Side-chain swaps in a nanobody against an Actinomyces VRR-NUC protein

The starting design is a 112-residue nanobody that sits against a helix and a neighbouring strand of a VRR-NUC domain-containing protein from Actinomyces. All structures and binding effects here come from computation, and none has been measured.

Target: MNEAAFQSQVVDLAKWCGWKVFHWPDSRRVTQPGWPDLVFVRAPEFFCAELKTNTGRLSKDQVQVLSELQDSGIEVHVWRPKDLHAITARLRH

Starting nanobody: EVQLVESGGGLVQAGGSLRLSCVASGINISDHLLAWYRQPPGNERDWVATIRRGRTQYADSVKGRFTVSRDNAKNTLYLQMNSLEPEDTATYYCWDLHYEIWGQGTLVTVSS

In silico complex, binder last:
Amino acid sequence: MNEAAFQSQVVDLAKWCGWKVFHWPDSRRVTQPGWPDLVFVRAPEFFCAELKTNTGRLSKDQVQVLSELQDSGIEVHVWRPKDLHAITARLRH
Amino acid sequence: EVQLVESGGGLVQAGGSLRLSCVASGINISDHLLAWYRQPPGNERDWVATIRRGRTQYADSVKGRFTVSRDNAKNTLYLQMNSLEPEDTATYYCWDLHYEIWGQGTLVTVSS
């Protein structure tokens, strides 16, 4: 499954579970590399997720940004198609 | 050889406590983002807790009962599990974001 198809599946599932989902369709307009692909809001919950293919690796910038988001008290995840059960469980919670 | 090795799992009665350890070798984990996951029997892994330095996040199902911590001198990540319920039965894994590696897991069984 390619990353775009995976993202659509995750976004649809999140909407079914009552989340607002934000994504950045044009990464060329960001001032810093490494920001996570998706942000999920369902008050009082807020978290970020980086999406990858099953074989894709995190860049150094992605690792740094996720780490700094965690330092700032933000829940972060790295999600792959193989993680669909864990994704569903987190979103339904 | 970069490894994460979990230990401390076992059989415990509901309401009981266990402390899991995850010892890292071949890497220094002091500045790493680390997490605990668990895999209930017949299911896939679920997120439990995340820690970096002094900041922690918990899944709602374990919040208030579990505490993640670390000892940098021992290069070790811990999970203190209190008020255990049968639903906490799972194989528990530690994970390092920076190396994208998993431990082999340690089994926790909570009997009613």

Numbering runs sequentially along each chain, not by an antibody scheme. The nanobody's CDR2 gathers around target Q70 and D71 on the helix, and its CDR1 residue L33 also rests on Q70. CDR3 covers target L58, V63, L66 and V78 and reaches S67 and R80, while the framework meets target E75, H77, H85 and H93. Every swap is made in the nanobody and compared with the working design, the best one so far.

L33R has a strongly negative predicted effect. The leucine lies against target Q70, and with arginine the model finds no reliable pose. A long, charged side chain probably fits poorly in this spot beside the helix.

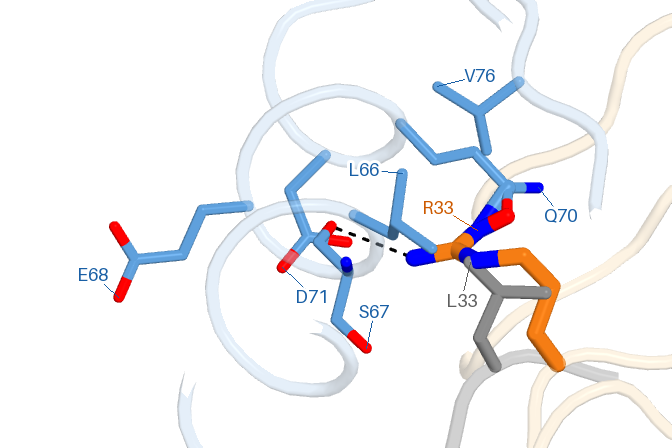
L33R near target L66, S67, Q70 and D71, with the old side chain gray, the new one orange and target residues blue. Here and below, any dashes link polar atoms that lie close in one sampled model; the text counts only contacts that most of the models share.

With Q57Y, the nanobody is predicted to bind more weakly. The glutamine hydrogen-bonds to the backbone of target G73 and leans on E75. Tyrosine leaves the placement uncertain, perhaps because its ring is too bulky for this loop.

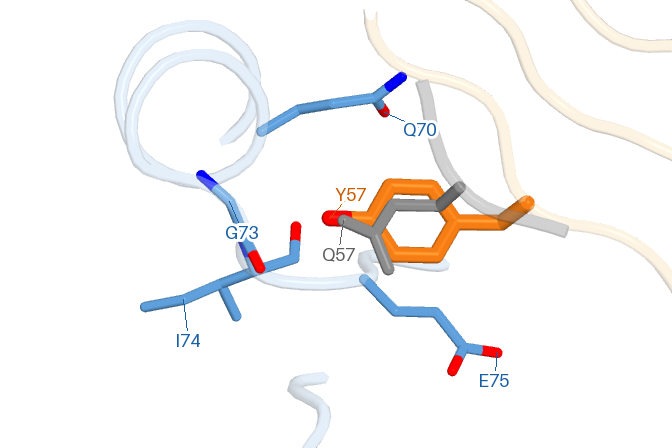
Q57Y with target Q70, G73, I74 and E75.

Q57N makes the modelled interaction stronger. Asparagine keeps the contact with target E75 but trades the hydrogen bond to G73 for one to Q70. The same amide on a shorter stalk seems better placed, and N57 enters the working design.

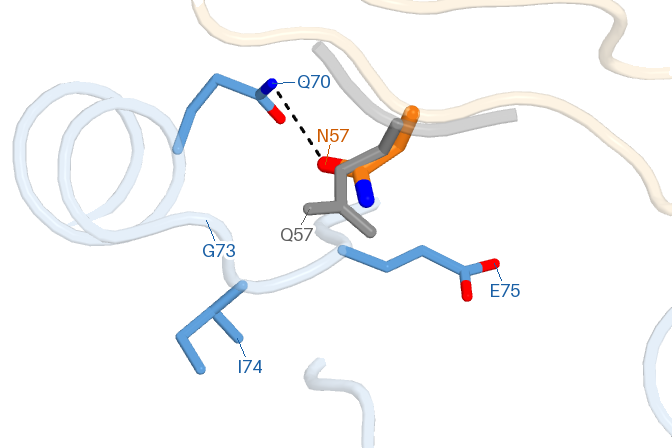
Q57N with target Q70, G73, I74 and E75.

The T50D design is predicted to bind much more weakly. Threonine sits against target Q70, whereas aspartate yields no dependable complex. Losing the methyl group and enclosing a charge in the interface could both be costly.

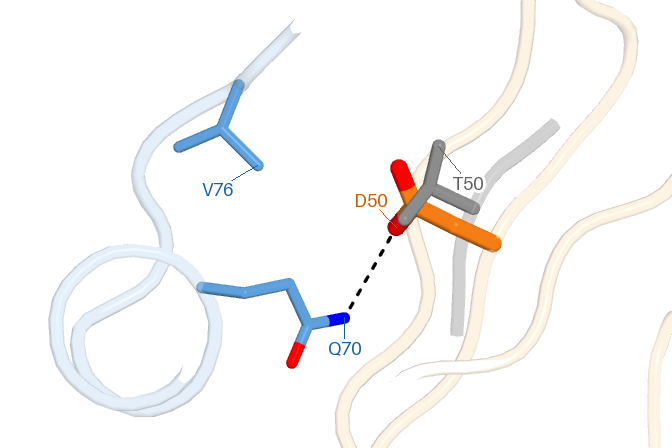
T50D beside target Q70 and V76.

H32S leaves predicted binding about the same. Neither histidine nor serine makes a lasting contact with the target, so there is little to gain or lose. The working design keeps H32.

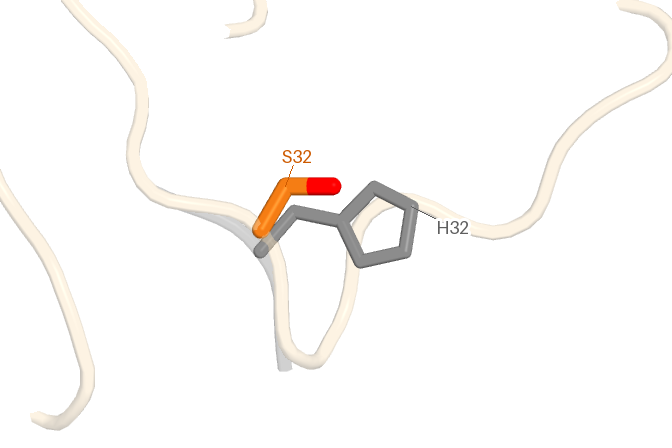
H32S, with no target residue close enough to draw.

For L33Y, the predicted effect is strongly negative. Leucine's contact with target Q70 gives way to an unsettled pose. Tyrosine is uncharged, so charge alone cannot explain this position's sensitivity, and size or polarity may matter too.

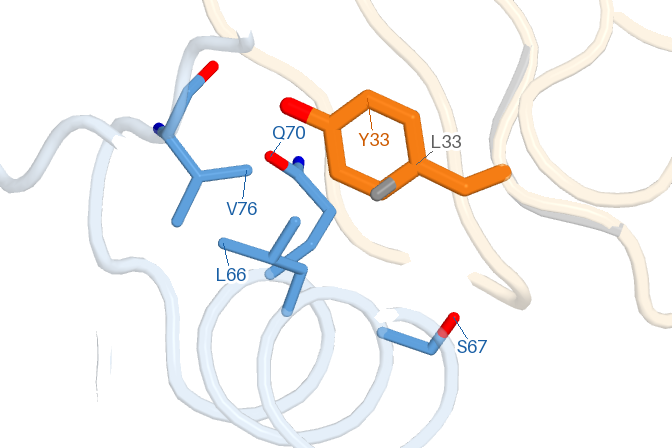
L33Y laid onto the earlier design's pose, with target L66, S67, Q70 and V76.

H98I weakens the modelled interaction. Isoleucine touches target V63 as histidine does, but cannot make histidine's hydrogen bond to S67. The site appears to reward a polar group as well as packing.

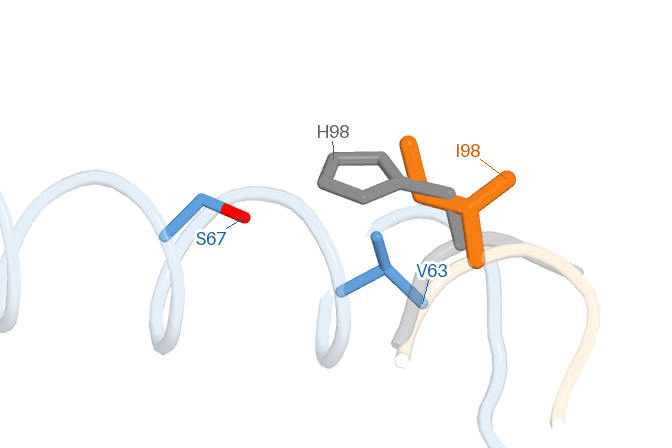
H98I with target V63 and S67.

With L33E, the modelled interaction gets far weaker. Again no trustworthy pose remains once the leucine against target Q70 is gone. Both charges and a polar ring fare badly here, which suggests a need for a compact, nonpolar side chain.

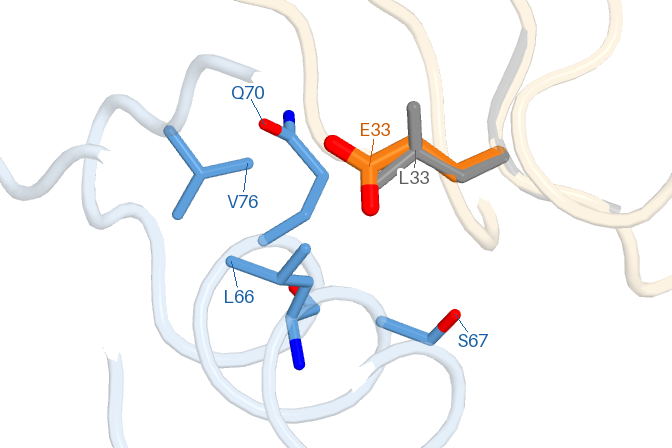
L33E laid onto the earlier design's pose, with target L66, S67, Q70 and V76.

N57S and L97F together have a negative predicted effect. Serine preserves asparagine's contacts with target Q70 and E75. At nanobody position 97, leucine nestles among target L58, V63 and L66, but phenylalanine meets V78 instead. Nanobody W95 loses V78 and H98 loses its bond to target S67, although L33 gains contact with target L66. The ring may be displacing CDR3, but this design cannot separate the two swaps.

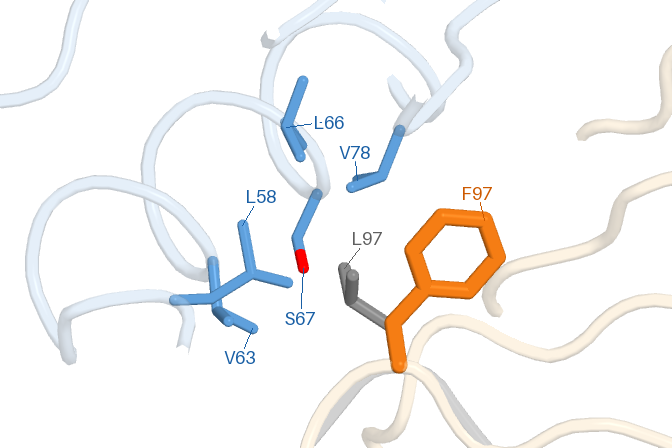
L97F with target L58, V63, L66, S67 and V78.

The E100T design is predicted to bind more weakly. Glutamate forms a salt bridge with target R80, lies against L58 and hydrogen-bonds to its backbone. Threonine holds none of these contacts, presumably for lack of reach and charge.

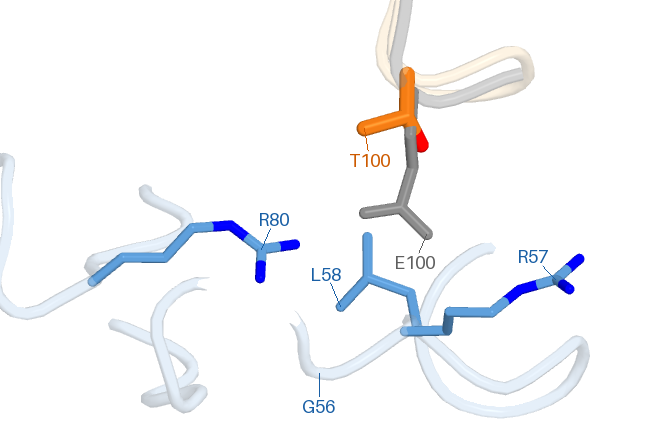
E100T with target G56, R57, L58 and R80.

L97Y sharply weakens the modelled interaction. Leucine fits the hydrophobic patch of target L58, V63 and L66, while tyrosine produces no convincing pose. The patch probably has little room for a rigid ring and its hydroxyl.

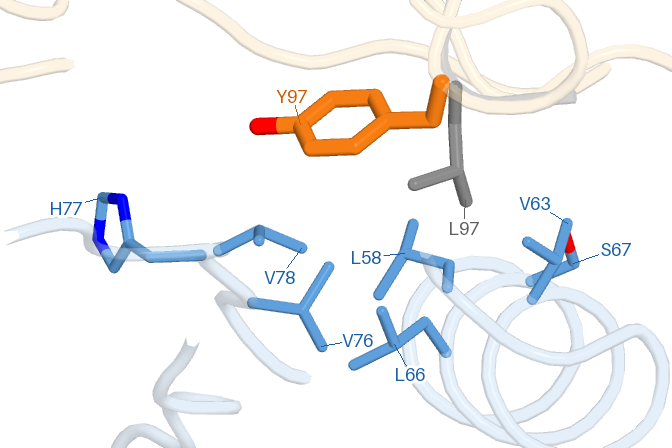
L97Y with target L58, V63, L66 and V78.

The predicted effect of R53N is positive. Arginine's salt bridge with target D71 becomes a hydrogen bond from asparagine. Nanobody R52 already pairs with D71 in the starting design, so a short, neutral partner may ease the crowding of positive charge. N53 is carried forward.

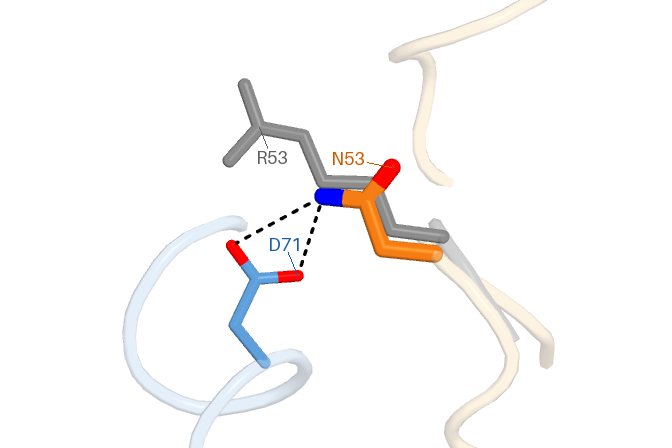
R53N beside target D71.

With R55T, the nanobody is predicted to bind more tightly, and T55 joins the working design. Like arginine, threonine bonds through its backbone to target Q70, touches D71 and bonds to the D71 backbone. The unchanged contacts do not explain the gain, though shedding a long, flexible cation may help.

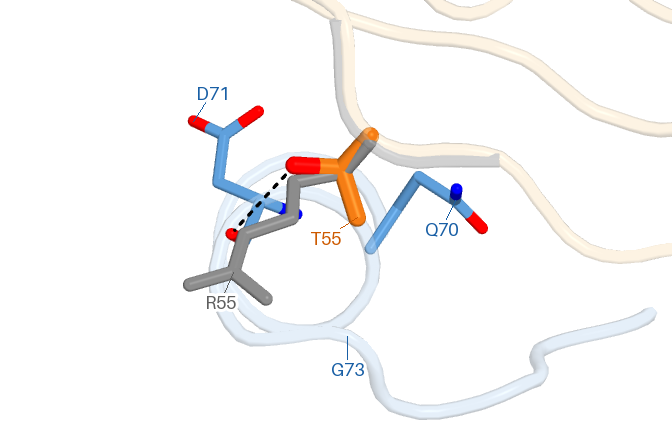
R55T with target Q70, D71 and G73.

I51S and Y99E together strengthen the modelled interaction, and both are kept. Nanobody position 51 only grazes target Q70 before and after, and E99 brushes target R57 where tyrosine had no stable contact. The clearer changes lie nearby. Nanobody T50 gains a backbone hydrogen bond to target Q70 and N53 settles against D71, while R52 loses its bond to the target S67 backbone and T55 stops resting on D71. CDR2 seems to reseat slightly, but neither swap can be credited alone.

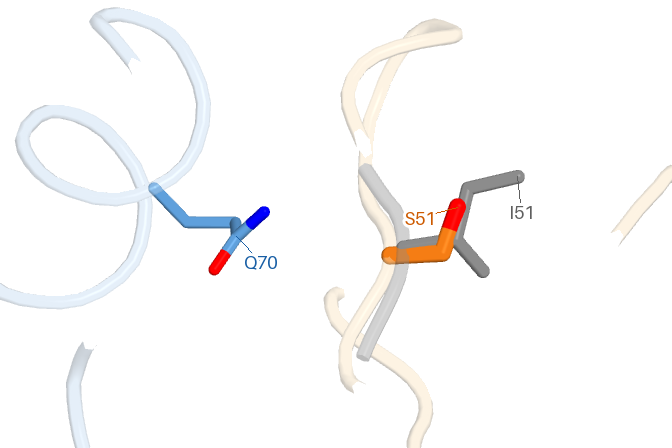
I51S beside target Q70.

H98M has a negative predicted effect. Methionine retains the contact with target V63 and gives up the hydrogen bond to S67. Isoleucine does the same, which supports the idea that this bond matters.

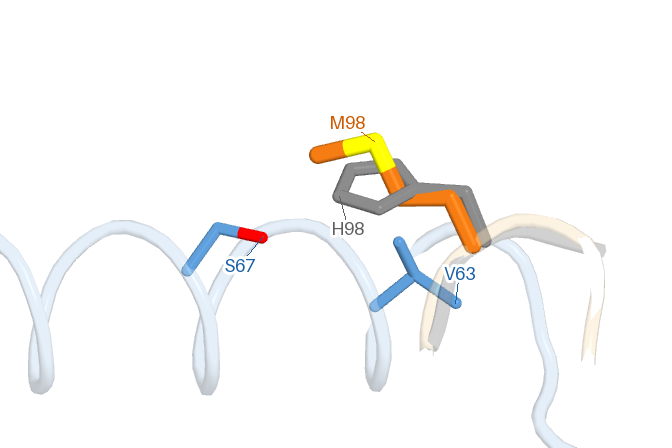
H98M with target V63 and S67.

The T50P design is predicted to bind far more weakly. Threonine now both touches target Q70 and bonds to it through the backbone, and proline leaves no reliable pose. Proline lacks a backbone NH and may distort the local fold. As with aspartate, threonine's close fit is probably lost.

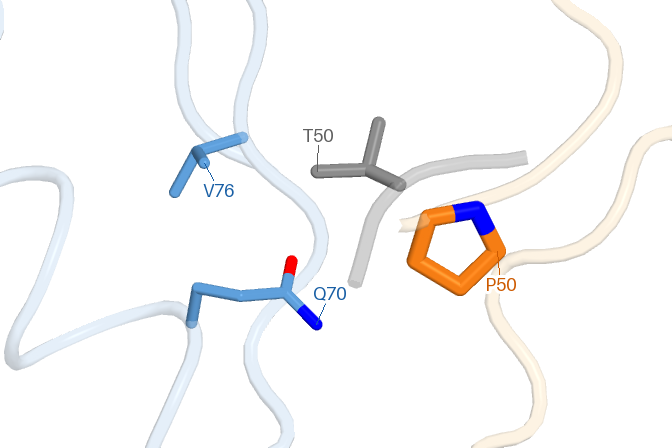
T50P laid onto the earlier design's pose, with target Q70 and V76.

T55I makes no appreciable difference to predicted binding, so T55 stays. Both residues bond to target Q70 through their backbone, suggesting that the hydroxyl is dispensable and either short, branched side chain will serve.

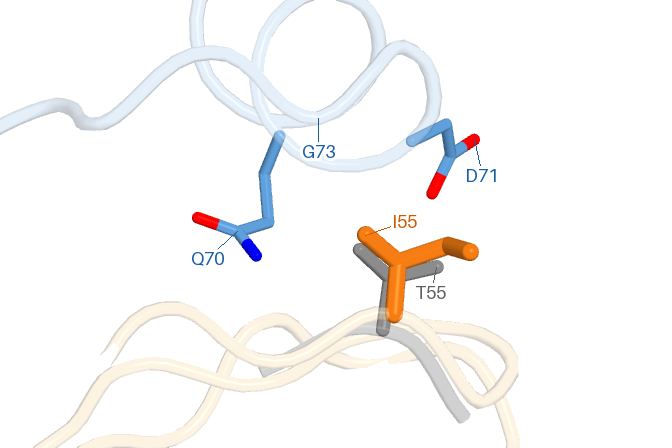
T55I with target Q70, D71 and G73.

With L97V, the modelled interaction gets much weaker. Leucine packs against target L58, V63 and L66, but valine only skims L58, V63 and V78. Nanobody T50 also stops packing against target Q70, while L33 picks up L66. Valine seems too short and tyrosine too large, pointing to a need for leucine's shape as well as its hydrophobicity.

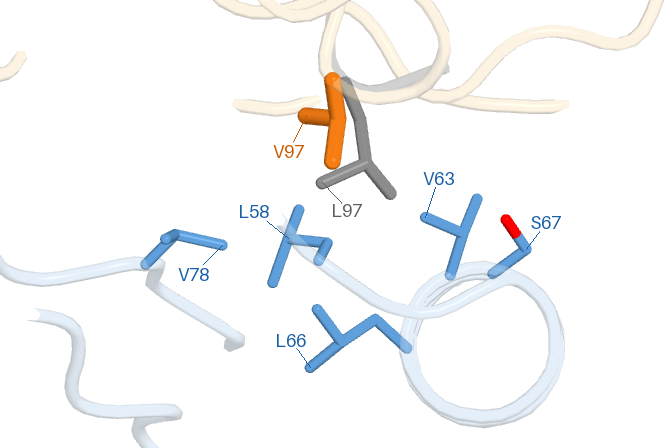
L97V with target L58, V63, L66, S67 and V78.

W95T has a large negative predicted effect. Tryptophan covers target V78, and threonine makes no lasting contact. Packing is also lost between nanobody T50 and target Q70, nanobody R52 and target D71, and nanobody L97 and target L58. New contacts from nanobody E100 to target R80 and K82 do not compensate. The large ring probably helps seat the surrounding interface.

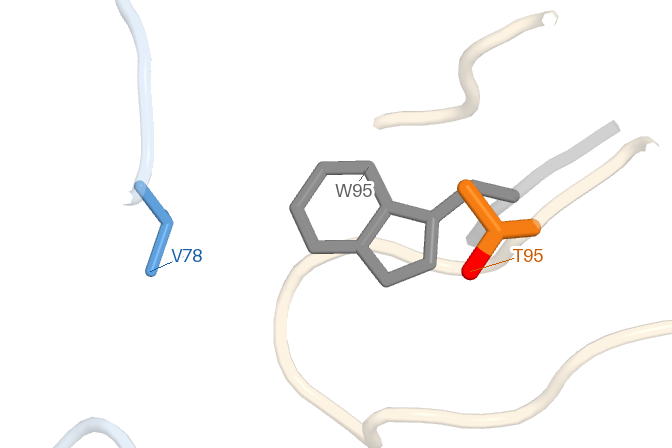
W95T beside target V78.

The best design overall carries I51S, R53N, R55T, Q57N and Y99E. It is predicted to bind far more tightly than the starting nanobody, with a confidently modelled interface.

Final nanobody: EVQLVESGGGLVQAGGSLRLSCVASGINISDHLLAWYRQPPGNERDWVATSRNGTTNYADSVKGRFTVSRDNAKNTLYLQMNSLEPEDTATYYCWDLHEEIWGQGTLVTVSS

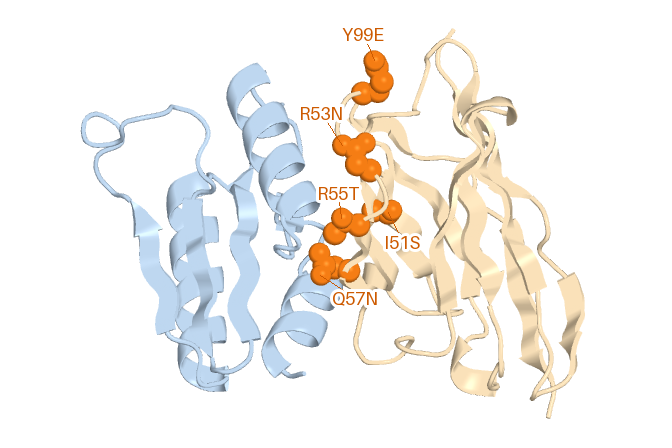
The final complex, with the target pale blue, the nanobody pale orange and the side chains that differ from the start as orange spheres.

The predictions favor a closely fitted core on this target. Nanobody position 97 wants leucine against target L58, V63 and L66, and position 95 wants a large side chain such as tryptophan over target V78. Nanobody L33 and T50 belong against target Q70. Beside this core, nanobody H98 combines packing on target V63 with a hydrogen bond to S67, and E100 supplies a long acidic side chain for target R80 and, in the final design, R57.

Around target Q70, D71 and E75, the predictions favor short, neutral nanobody residues: asparagine at 53 and 57, and threonine or isoleucine at 55. Nanobody S51 and E99 are supported only as a pair, and R52 and the framework contacts from E44, W47 and D60 remain untested. The nanobody swaps to avoid are charges or tyrosine at 33, aspartate or proline at 50, tyrosine at 57, valine or tyrosine at 97, nonpolar replacements at 98, and short substitutes at 95 or 100.